The binder covered a surface of the target, a YkgJ family cysteine cluster protein from Nitrospirota, made up of an exposed β-strand edge, a neighbouring helix bearing aromatic side chains, several loops and the N-terminal segment.

Target sequence: MLNINAIAPDQLTDESRFNFRCYPGISCYKSCCKNIDIMLTPYDIIRLKNRFKMSSTEFLLNYTNVFIDPKSGYPFVFLNKNDDEEKTCPFLYEAGCSVYEDRPATCRYYPIGVASLKKFDILADGITEEFFFFVREPHCKGFNEEKEWTVAEWRADQGVDLYDDMNRGWKELFFKRSLKVEKLDERKAKAFYMACYDIDAFKSFVFESRFLEVFDVPAERVEKISKVETELMNFGFDYVKFILMMKETLKLKK

Starting 64-residue minibinder: MIIRFGKFELLFIQGRQRAEDAKKLLHAKDKEEAERVADVLAQLVGSFTEEERKELAKELYKNQ

Modelled complex:
């Protein structure tokens, strides 16, 4: 999902400076919304489904497709592209992005790319390092503008810090603590998909099945996940950690 | 997107790219391309040993 030819391989810090501006009058406006693969995070899905006032199940069915990584078995969710010559984003209209206030994290970060690296350490939890880098695409004229940013100022201006905070527990699910990296089987991949992406289906699984008869969940937490959608999202990440045997996040009732 | 090699797991969150370019990252067409991609990623990370870079290149080539 990463264009290696577009990567400027020098690492950036929060203090690194760059010039960038994208606005309706720039000659390349809307070019990055055509024929591009946009991965959605759990928080992206929550924001977008609520903007459209539909269930996560309906949103996922109508606007997304799933990619099961053949090596890891992990499901990733991608925004559909229109079936037109330019393969346009379904949210692109004449004036620009119709979901700008709720645009996906990857769209908020542009032109900055993010990668996370973890080195396994069997004796202790490894430390995850994050790396910023520029994505420099030939069609993008934003780098020619005079407005200067630090990376930290850009992240604040684009509102990505909130999305990073909300998605941190999801990122952790990809980093196993064992050298024996096992491919997710179909059952585990379906559980991952429900708990991370289909939050309304996950809510029904927790409250309308025997889940709360099987698991001993403190009453305070049950109250929070019933009322606060981001608490339910985080509970979903805990459920996946339990299912994948990464951490004992849930206790069975006796 | 996850790339796993040796003791490392590398996760990319930025998904804004054209589908044909994504294939080049995951499925290097030959050994020369795999080495070139591994060199770019090693420069980006800055902390890989030569053995770790070679292991990454093998993983990228293995995906053909």
């Amino acid at each position: 999902m990463l264009n290696i030819n577009a990567i400027a391989p020098d690492q950036l810090t929060d203090e690194s400076r760059f010039n960038f501006r994208c606005y309706p009058g720039i000659s390349c406006y809307k070019s990055c919304c055509k024929n591009i693969d946009i991965m959605l995070t759990p928080y992206d899905i929550i924001r977008l489904k609520n903007r459209f006032k539909m269930s996560s199940t309906e949103f996922l069915l109508n606007y997304t497709n799933v990619f099961i990584d053949p090596k890891s078995g992990y499901p990733f969710v991608f925004l559909n592209k229109n079936d037109d010559e330019e393969k346009t984003c379904p949210f692109l209209y004449e004036a620009g992005c119709s979901v700008y206030e709720d645009r996906p994290a990857t769209c908020r970060y542009y032109p900055i790319g993010v990668a996370s690296l973890k080195k396994f350490d069997i004796l202790a939890d490894g430390i995850t390092e994050e790396f910023f880098f520029f994505v420099r695409e030939p069609h993008c004229k934003g780098f020619n503008e005079e407005k200067e940013w630090t990376v930290a100022e850009w992240r604040a201006d684009q509102g990505v810090d909130l999305y990073d905070d909300m998605n941190r527990g999801w990122k952790e699910l990809f980093f196993k603590r064992s050298l024996k990296v096992e491919k997710l089987d179909e059952r585990k991949a379906k559980a991952f998909y429900m708990a991370c992406y289909d939050i309304d289906a996950f809510k029904s699984f927790v409250f309308e099945s025997r889940f709360l008869e099987v698991f001993d969940v403190p009453a305070e937490r049950v109250e929070k996940i019933s009322k606060v959608e981001t608490e339910l999202m985080n509970f979903g990440f805990d459920y996946v950690k339990f299912i994948l045997m990464m951490k004992e996040t849930l206790k069975l009732k006796k | 997107m996850i790339i796993r090699f040796g003791k490392f797991e590398l996760l990319f969150i930025q998904g804004r790219q054209r589908a044909e370019d994504a294939k080049k990252l995951l499925h290097a067409k030959d050994k020369e391309e795999a080495e070139r991609v591994a060199d770019v990623l090693a420069q980006l990370v800055g902390s890989f040993t030569e053995e770790e870079r070679k292991e990454l290149a093998k993983e990228l080539y293995k995906n053909q």

All structures were predicted, and every judgement of binding was computed from their interfaces rather than measured. Initially, the binder's second strand paired with target Val114 to Lys118, while its first two helices lay against the target's N-terminal segment. Each candidate carried substitutions in the working design, the best binder up to that point.

The V40I variant did essentially nothing to predicted binding relative to the starting design. Valine and isoleucine at this position in the binder's second helix both rested on target Ile4, so the extra methyl group found no new partner. Valine was kept.

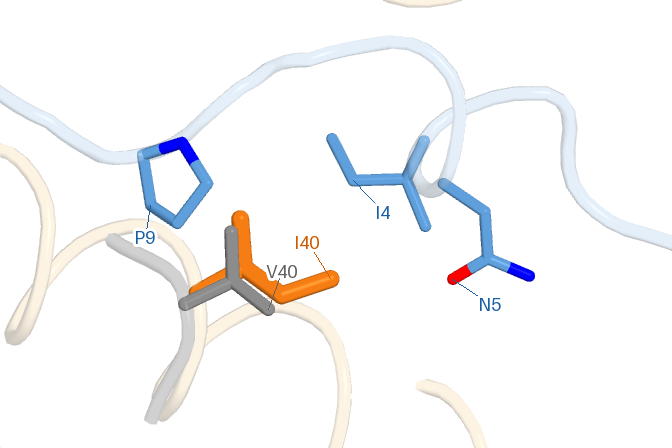
V40I near target Ile4, Asn5 and Pro9, with the old side chain gray, the new one orange and target residues blue. Each close-up shows one of several predicted models, with close polar atoms joined by dashes; the text counts only contacts that most of the models share.

The F48M variant showed unchanged predicted binding and was set aside. This binder loop position lost its contact with target Leu117, while binder Leu10 and Leu44 gained packing against target Phe131, possibly in compensation.

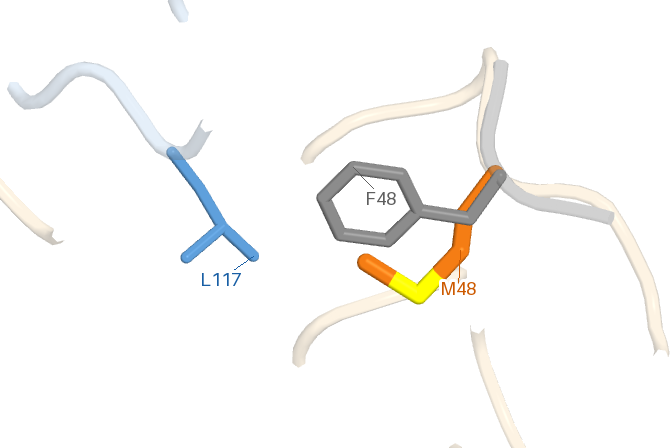
F48M beside target Leu117, with the old binder laid onto the new pose.

For G15Q, the predicted affinity held steady. Glutamine traded a backbone hydrogen bond to target Thr106 for packing against target Phe133, and binder Gln14 switched its hydrogen bond from target Thr106 to Asp164. The exchanges apparently cancelled, and glycine stayed.

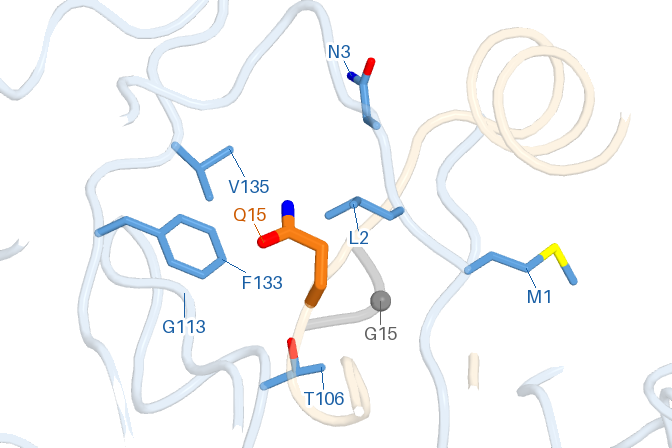
G15Q with target Thr106, Gly113, Phe133 and Val135.

Q17M improved predicted binding and entered the working design. Methionine preserved this loop's backbone pairing with target Asp37 and gave up a hydrogen bond to target Met1, instead lying against target Met1, Asp37 and Phe78. A flexible nonpolar chain plausibly suited this partly hydrophobic patch better than an amide. The backbone of binder Ala19 also gained a hydrogen bond to target Asp37.

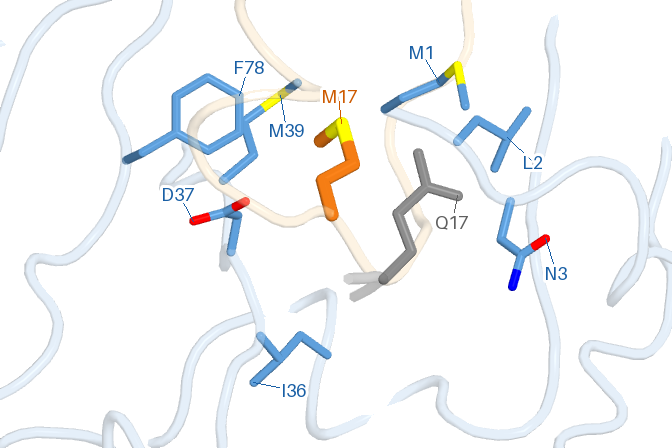
Q17M with target Met1, Asp37 and Phe78.

The R18D/A22E/F48Y candidate showed far poorer predicted binding and was dropped. Binder Arg18 had grazed target Met1, Asn35 and Asp37, binder Ala22 had grazed target Met1, and binder Phe48 had covered target Leu117. The variant could not be placed reliably. Added negative charge near target Asp37 may have been repulsive, but no substitution was tested alone.

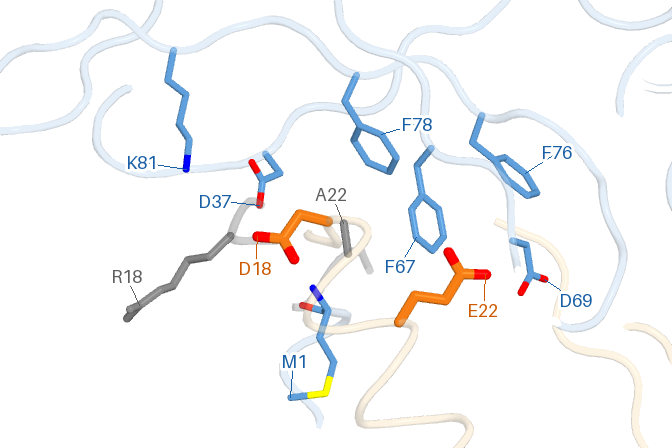
R18D and A22E laid onto the earlier pose, near target Met1, Asp37 and Lys81.

For L10T/R18N/A19S, the predicted affinity improved, and all three were carried forward. The pose shifted, with the binder's second strand slipping by one residue. Whereas binder Leu10 had leaned on target Leu117, Thr10 paired with the backbone of target Lys118 and touched target Phe175. Binder Asn18 replaced arginine's glancing contacts with hydrogen bonds to target Glu137, and binder Ser19 bonded to target Asp37 and Lys81, where alanine had offered only backbone. Small polar groups seemed to suit these charged loops, although the contributions were inseparable.

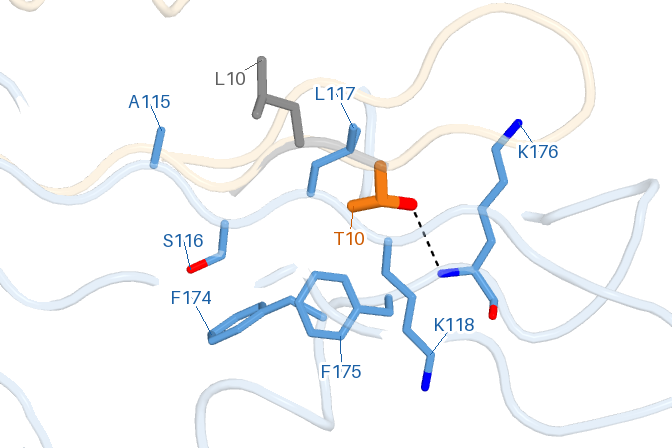
L10T with target Leu117, Lys118 and Phe175.

Together, I13L, Q14F and G15F improved predicted binding and were adopted. Binder Leu13 stayed on target Ala115 but left target Phe133, which binder Phe15 now covered from a position where glycine had made little contact. Binder Phe14 kept the backbone pairing with target Val114 and exchanged a hydrogen bond to target Lys171 for packing against target Met39, Thr41, Ala105 and Thr106. The set probably buried more nonpolar surface.

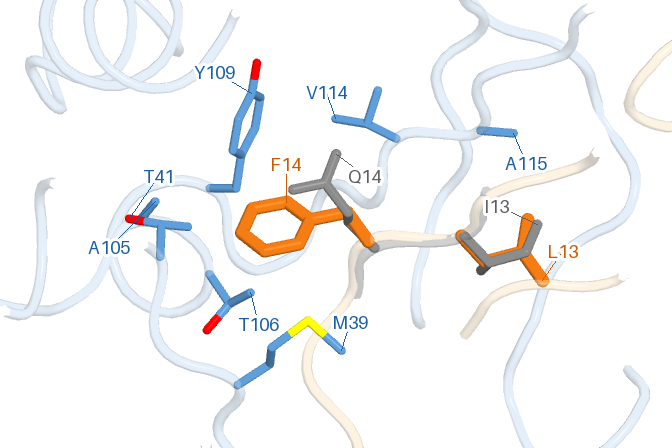
Q14F and I13L with target Met39, Thr41, Ala105, Thr106 and Ala115.

The T10L/M17L/K58L candidate showed much poorer predicted binding and was rejected. Binder Leu10 abandoned the pairing with target Lys118 and returned to target Leu117, suggesting that the strand had slipped back. Binder Leu17 made only faint contacts, whereas methionine had by now settled against target Ala6 and Ile7 while pairing with target Asp37. Binder position 58 had no consistent target contact in either form.

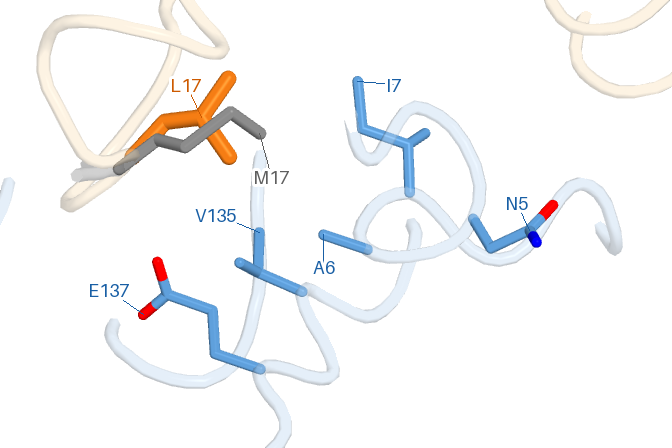
M17L with target Ala6, Ile7, Val135 and Glu137.

For R16K, the predicted affinity held steady, and arginine was retained. Both side chains donated a hydrogen bond to the backbone of target Cys32 and lay among target Ile36, Thr106, Cys107 and Tyr110. Either long chain with a positive tip appeared to serve.

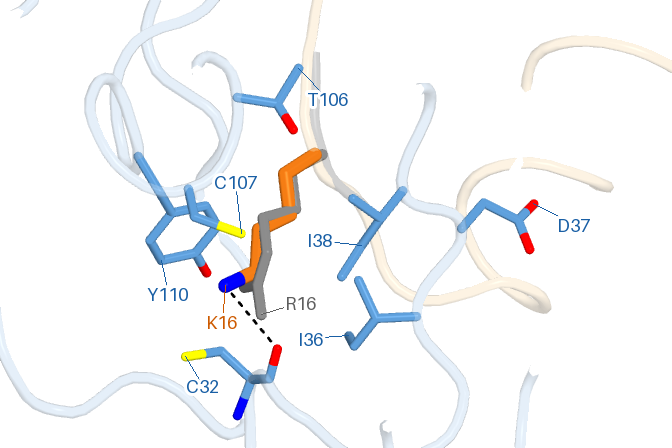
R16K with target Cys32, Ile36, Cys107 and Tyr110.

The effect of R4Y/F8G/L44I was to improve predicted binding, making it the working design. Binder Tyr4 kept arginine's hydrogen bond to the backbone of target Phe174, lost that to target Tyr74, and added packing with target Ser72 and Val181. Binder Gly8 largely relinquished target Phe120 and Leu179. Binder Ile44 retained leucine's contact with target Phe133 and backbone bond to target Gln11, and also reached target Pro9. The new packing may have outweighed the lost ring, and glycine may have eased the turn between the strands.

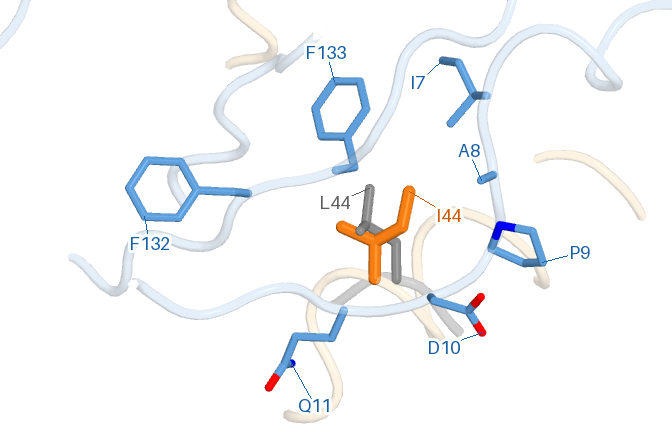
L44I with target Pro9, Gln11 and Phe133.

The R36K/V40T/F48Q candidate showed far poorer predicted binding and was discarded. Binder Lys36 met target Ile4 more closely than arginine had, binder Thr40 lost that residue while keeping target Ile7 and Pro9, and binder Gln48 left target Leu117. Making two hydrophobic positions polar was a plausible cause. The lost Leu117 contact alone was an unconvincing explanation, since F48M had shed it without penalty.

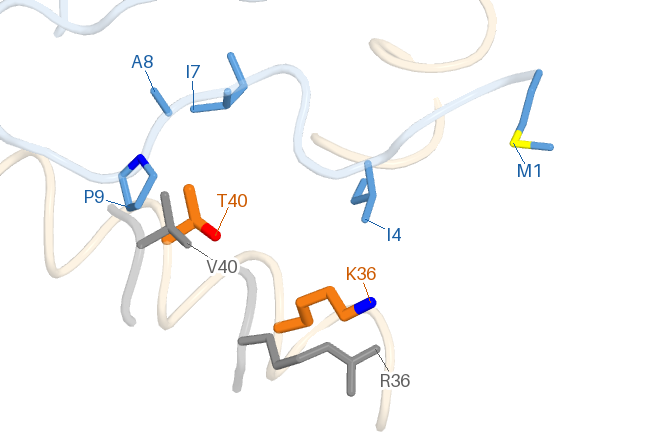
V40T and R36K with target Ile4, Ile7 and Pro9.

For I44Y, the predicted affinity declined sharply, and isoleucine stayed. It had fitted against target Pro9 and Phe133, whereas tyrosine yielded no dependable model of the complex. The larger, hydroxyl-bearing ring probably could not be accommodated there.

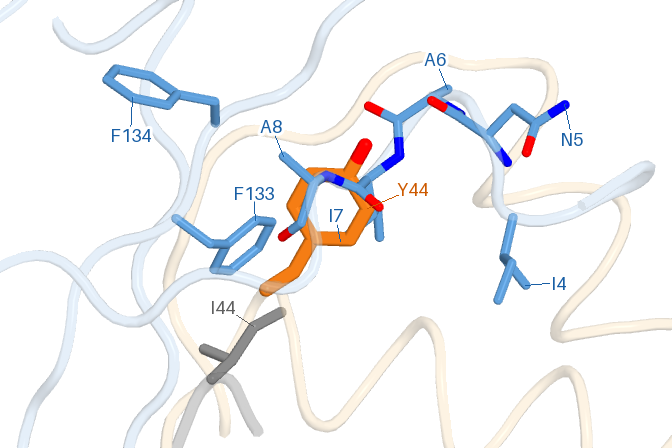
I44Y laid onto the earlier pose, near target Ile7, Ala8 and Phe133.

K7R/L13F/F14I greatly reduced predicted binding and was not kept. Binder position 7 remained peripheral, and binder Phe13 added target Phe133 to its contact with Ala115. Binder Ile14 kept its backbone pairing and target Met39, but exchanged target Thr41, Ala105, Thr106 and Tyr109 for Lys171. A shorter, branched chain may have underfilled the ring's site, though the other substitutions could have contributed.

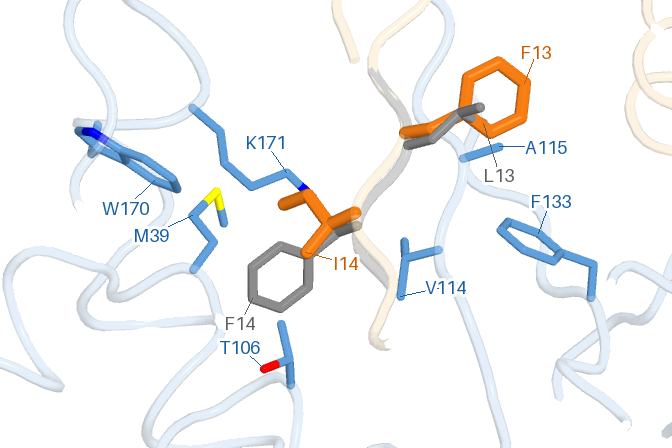
F14I and L13F with target Met39, Thr106, Ala115, Phe133 and Lys171.

The R16L variant showed much poorer predicted binding and was rejected. No trustworthy placement emerged. Leucine's side chain could not supply the hydrogen bond to target Cys32 that arginine and lysine had shared, suggesting that this site needed reach and a charged donor as well as hydrocarbon.

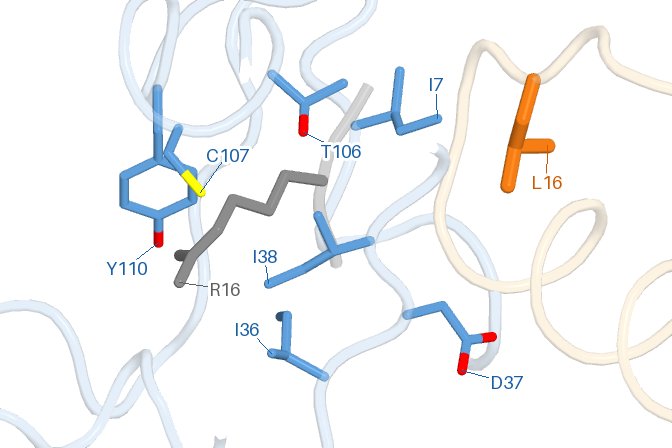
R16L laid onto the earlier pose, near target Ile36, Thr106, Cys107 and Tyr110.

For G46Q, the predicted affinity declined, so glycine remained. Glutamine rested against target Gln11, which glycine had only brushed, and the contacts did not explain the loss. The binder loop may have relied on glycine's backbone freedom.

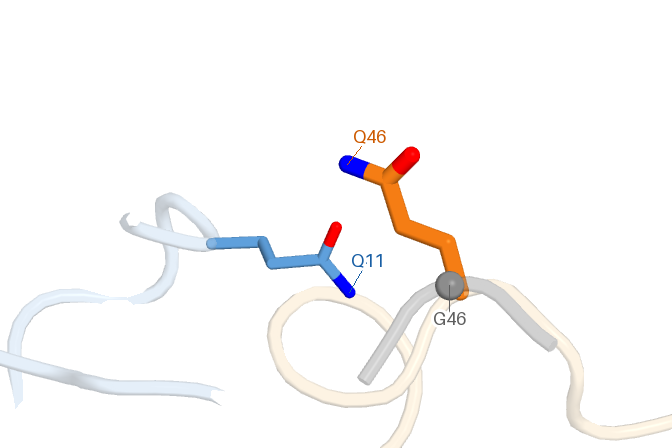
G46Q beside target Gln11.

S47K improved predicted binding and joined the working design. The backbone hydrogen bond to target Lys119 persisted, while serine's hydrogen bond to target Glu129 became a salt bridge and the longer chain lay against target Phe131. Lysine seemed well matched to an acidic group beside an aromatic ring.

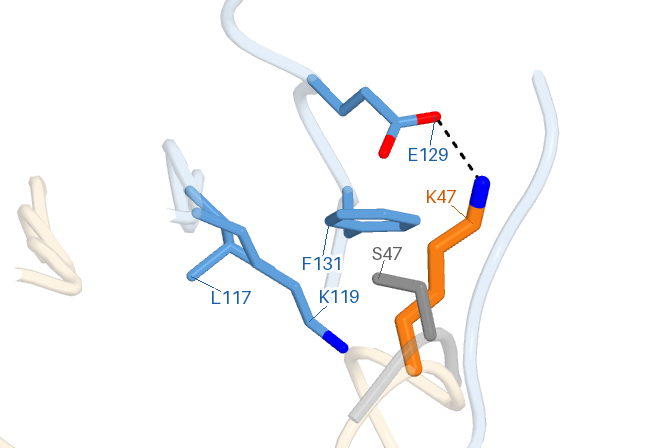
S47K with target Lys119, Glu129 and Phe131.

The T10Q/F12L/R36Y candidate showed unchanged predicted binding and was not adopted. Binder Gln10 kept threonine's contacts and added a hydrogen bond to the backbone of target Lys176, and binder Tyr36 reached target Ile4. Binder Leu12 retained target Lys171, Phe174 and Phe175 but lost the ring's contacts with target Phe76 and Trp170. Gains and losses may have balanced.

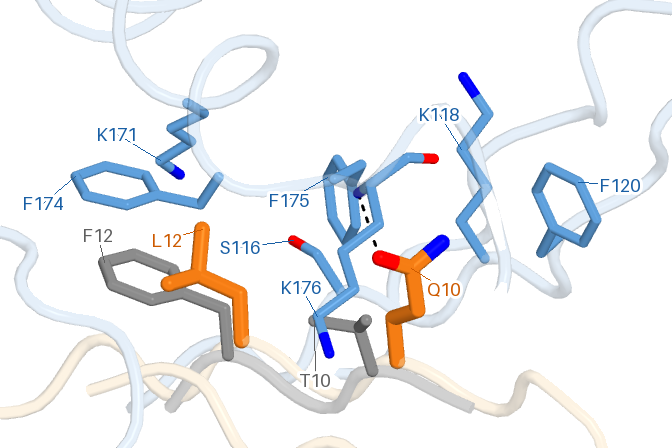
F12L and T10Q with target Lys118, Lys171, Phe174, Phe175 and Lys176.

The best design overall carried R4Y, F8G, L10T, I13L, Q14F, G15F, Q17M, R18N, A19S, L44I and S47K, and was predicted to bind far better than the starting design.

Final sequence: MIIYFGKGETLFLFFRMNSEDAKKLLHAKDKEEAERVADVLAQIVGKFTEEERKELAKELYKNQ

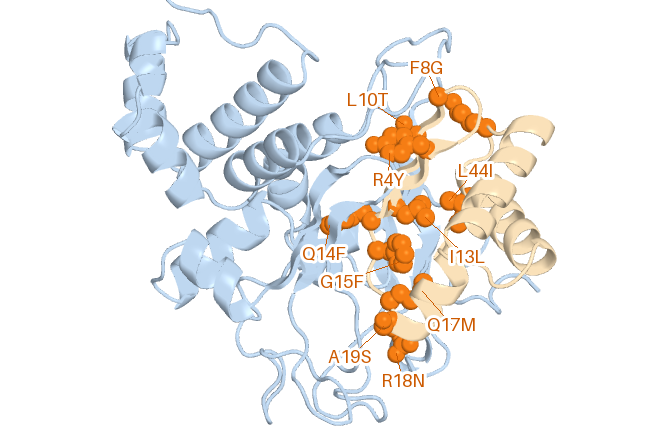
The final complex, with the target pale blue, the binder pale orange and side chains differing from the start shown as orange spheres.

The predictions favored a binder strand paired through positions 10, 12 and 14 with target Lys118, Ser116 and Val114, with threonine at 10 and aromatic groups nearby. Binder Tyr4 met target Ser72 and Val181, binder Phe12 lay against target Trp170 and Phe174, binder Phe14 filled the site by target Met39 and Thr106, and binder Phe15 covered target Phe133. Small polar residues at binder positions 18 and 19 faced the target's charged loops. Support for these choices came from combined substitutions.

Single substitutions gave firmer guidance. The predictions favored arginine or lysine at binder position 16 to reach target Cys32, methionine over glutamine at 17, an aliphatic chain at 44 against target Pro9 and Phe133, and lysine at 47 beside target Glu129. They disfavored leucine at 16, tyrosine at 44 and glutamine in place of glycine at 46. They also disfavored combinations that put acids at binder positions 18 and 22, leucines at 10 and 17, polar residues at 40 and 48, or phenylalanine at 13 with isoleucine at 14.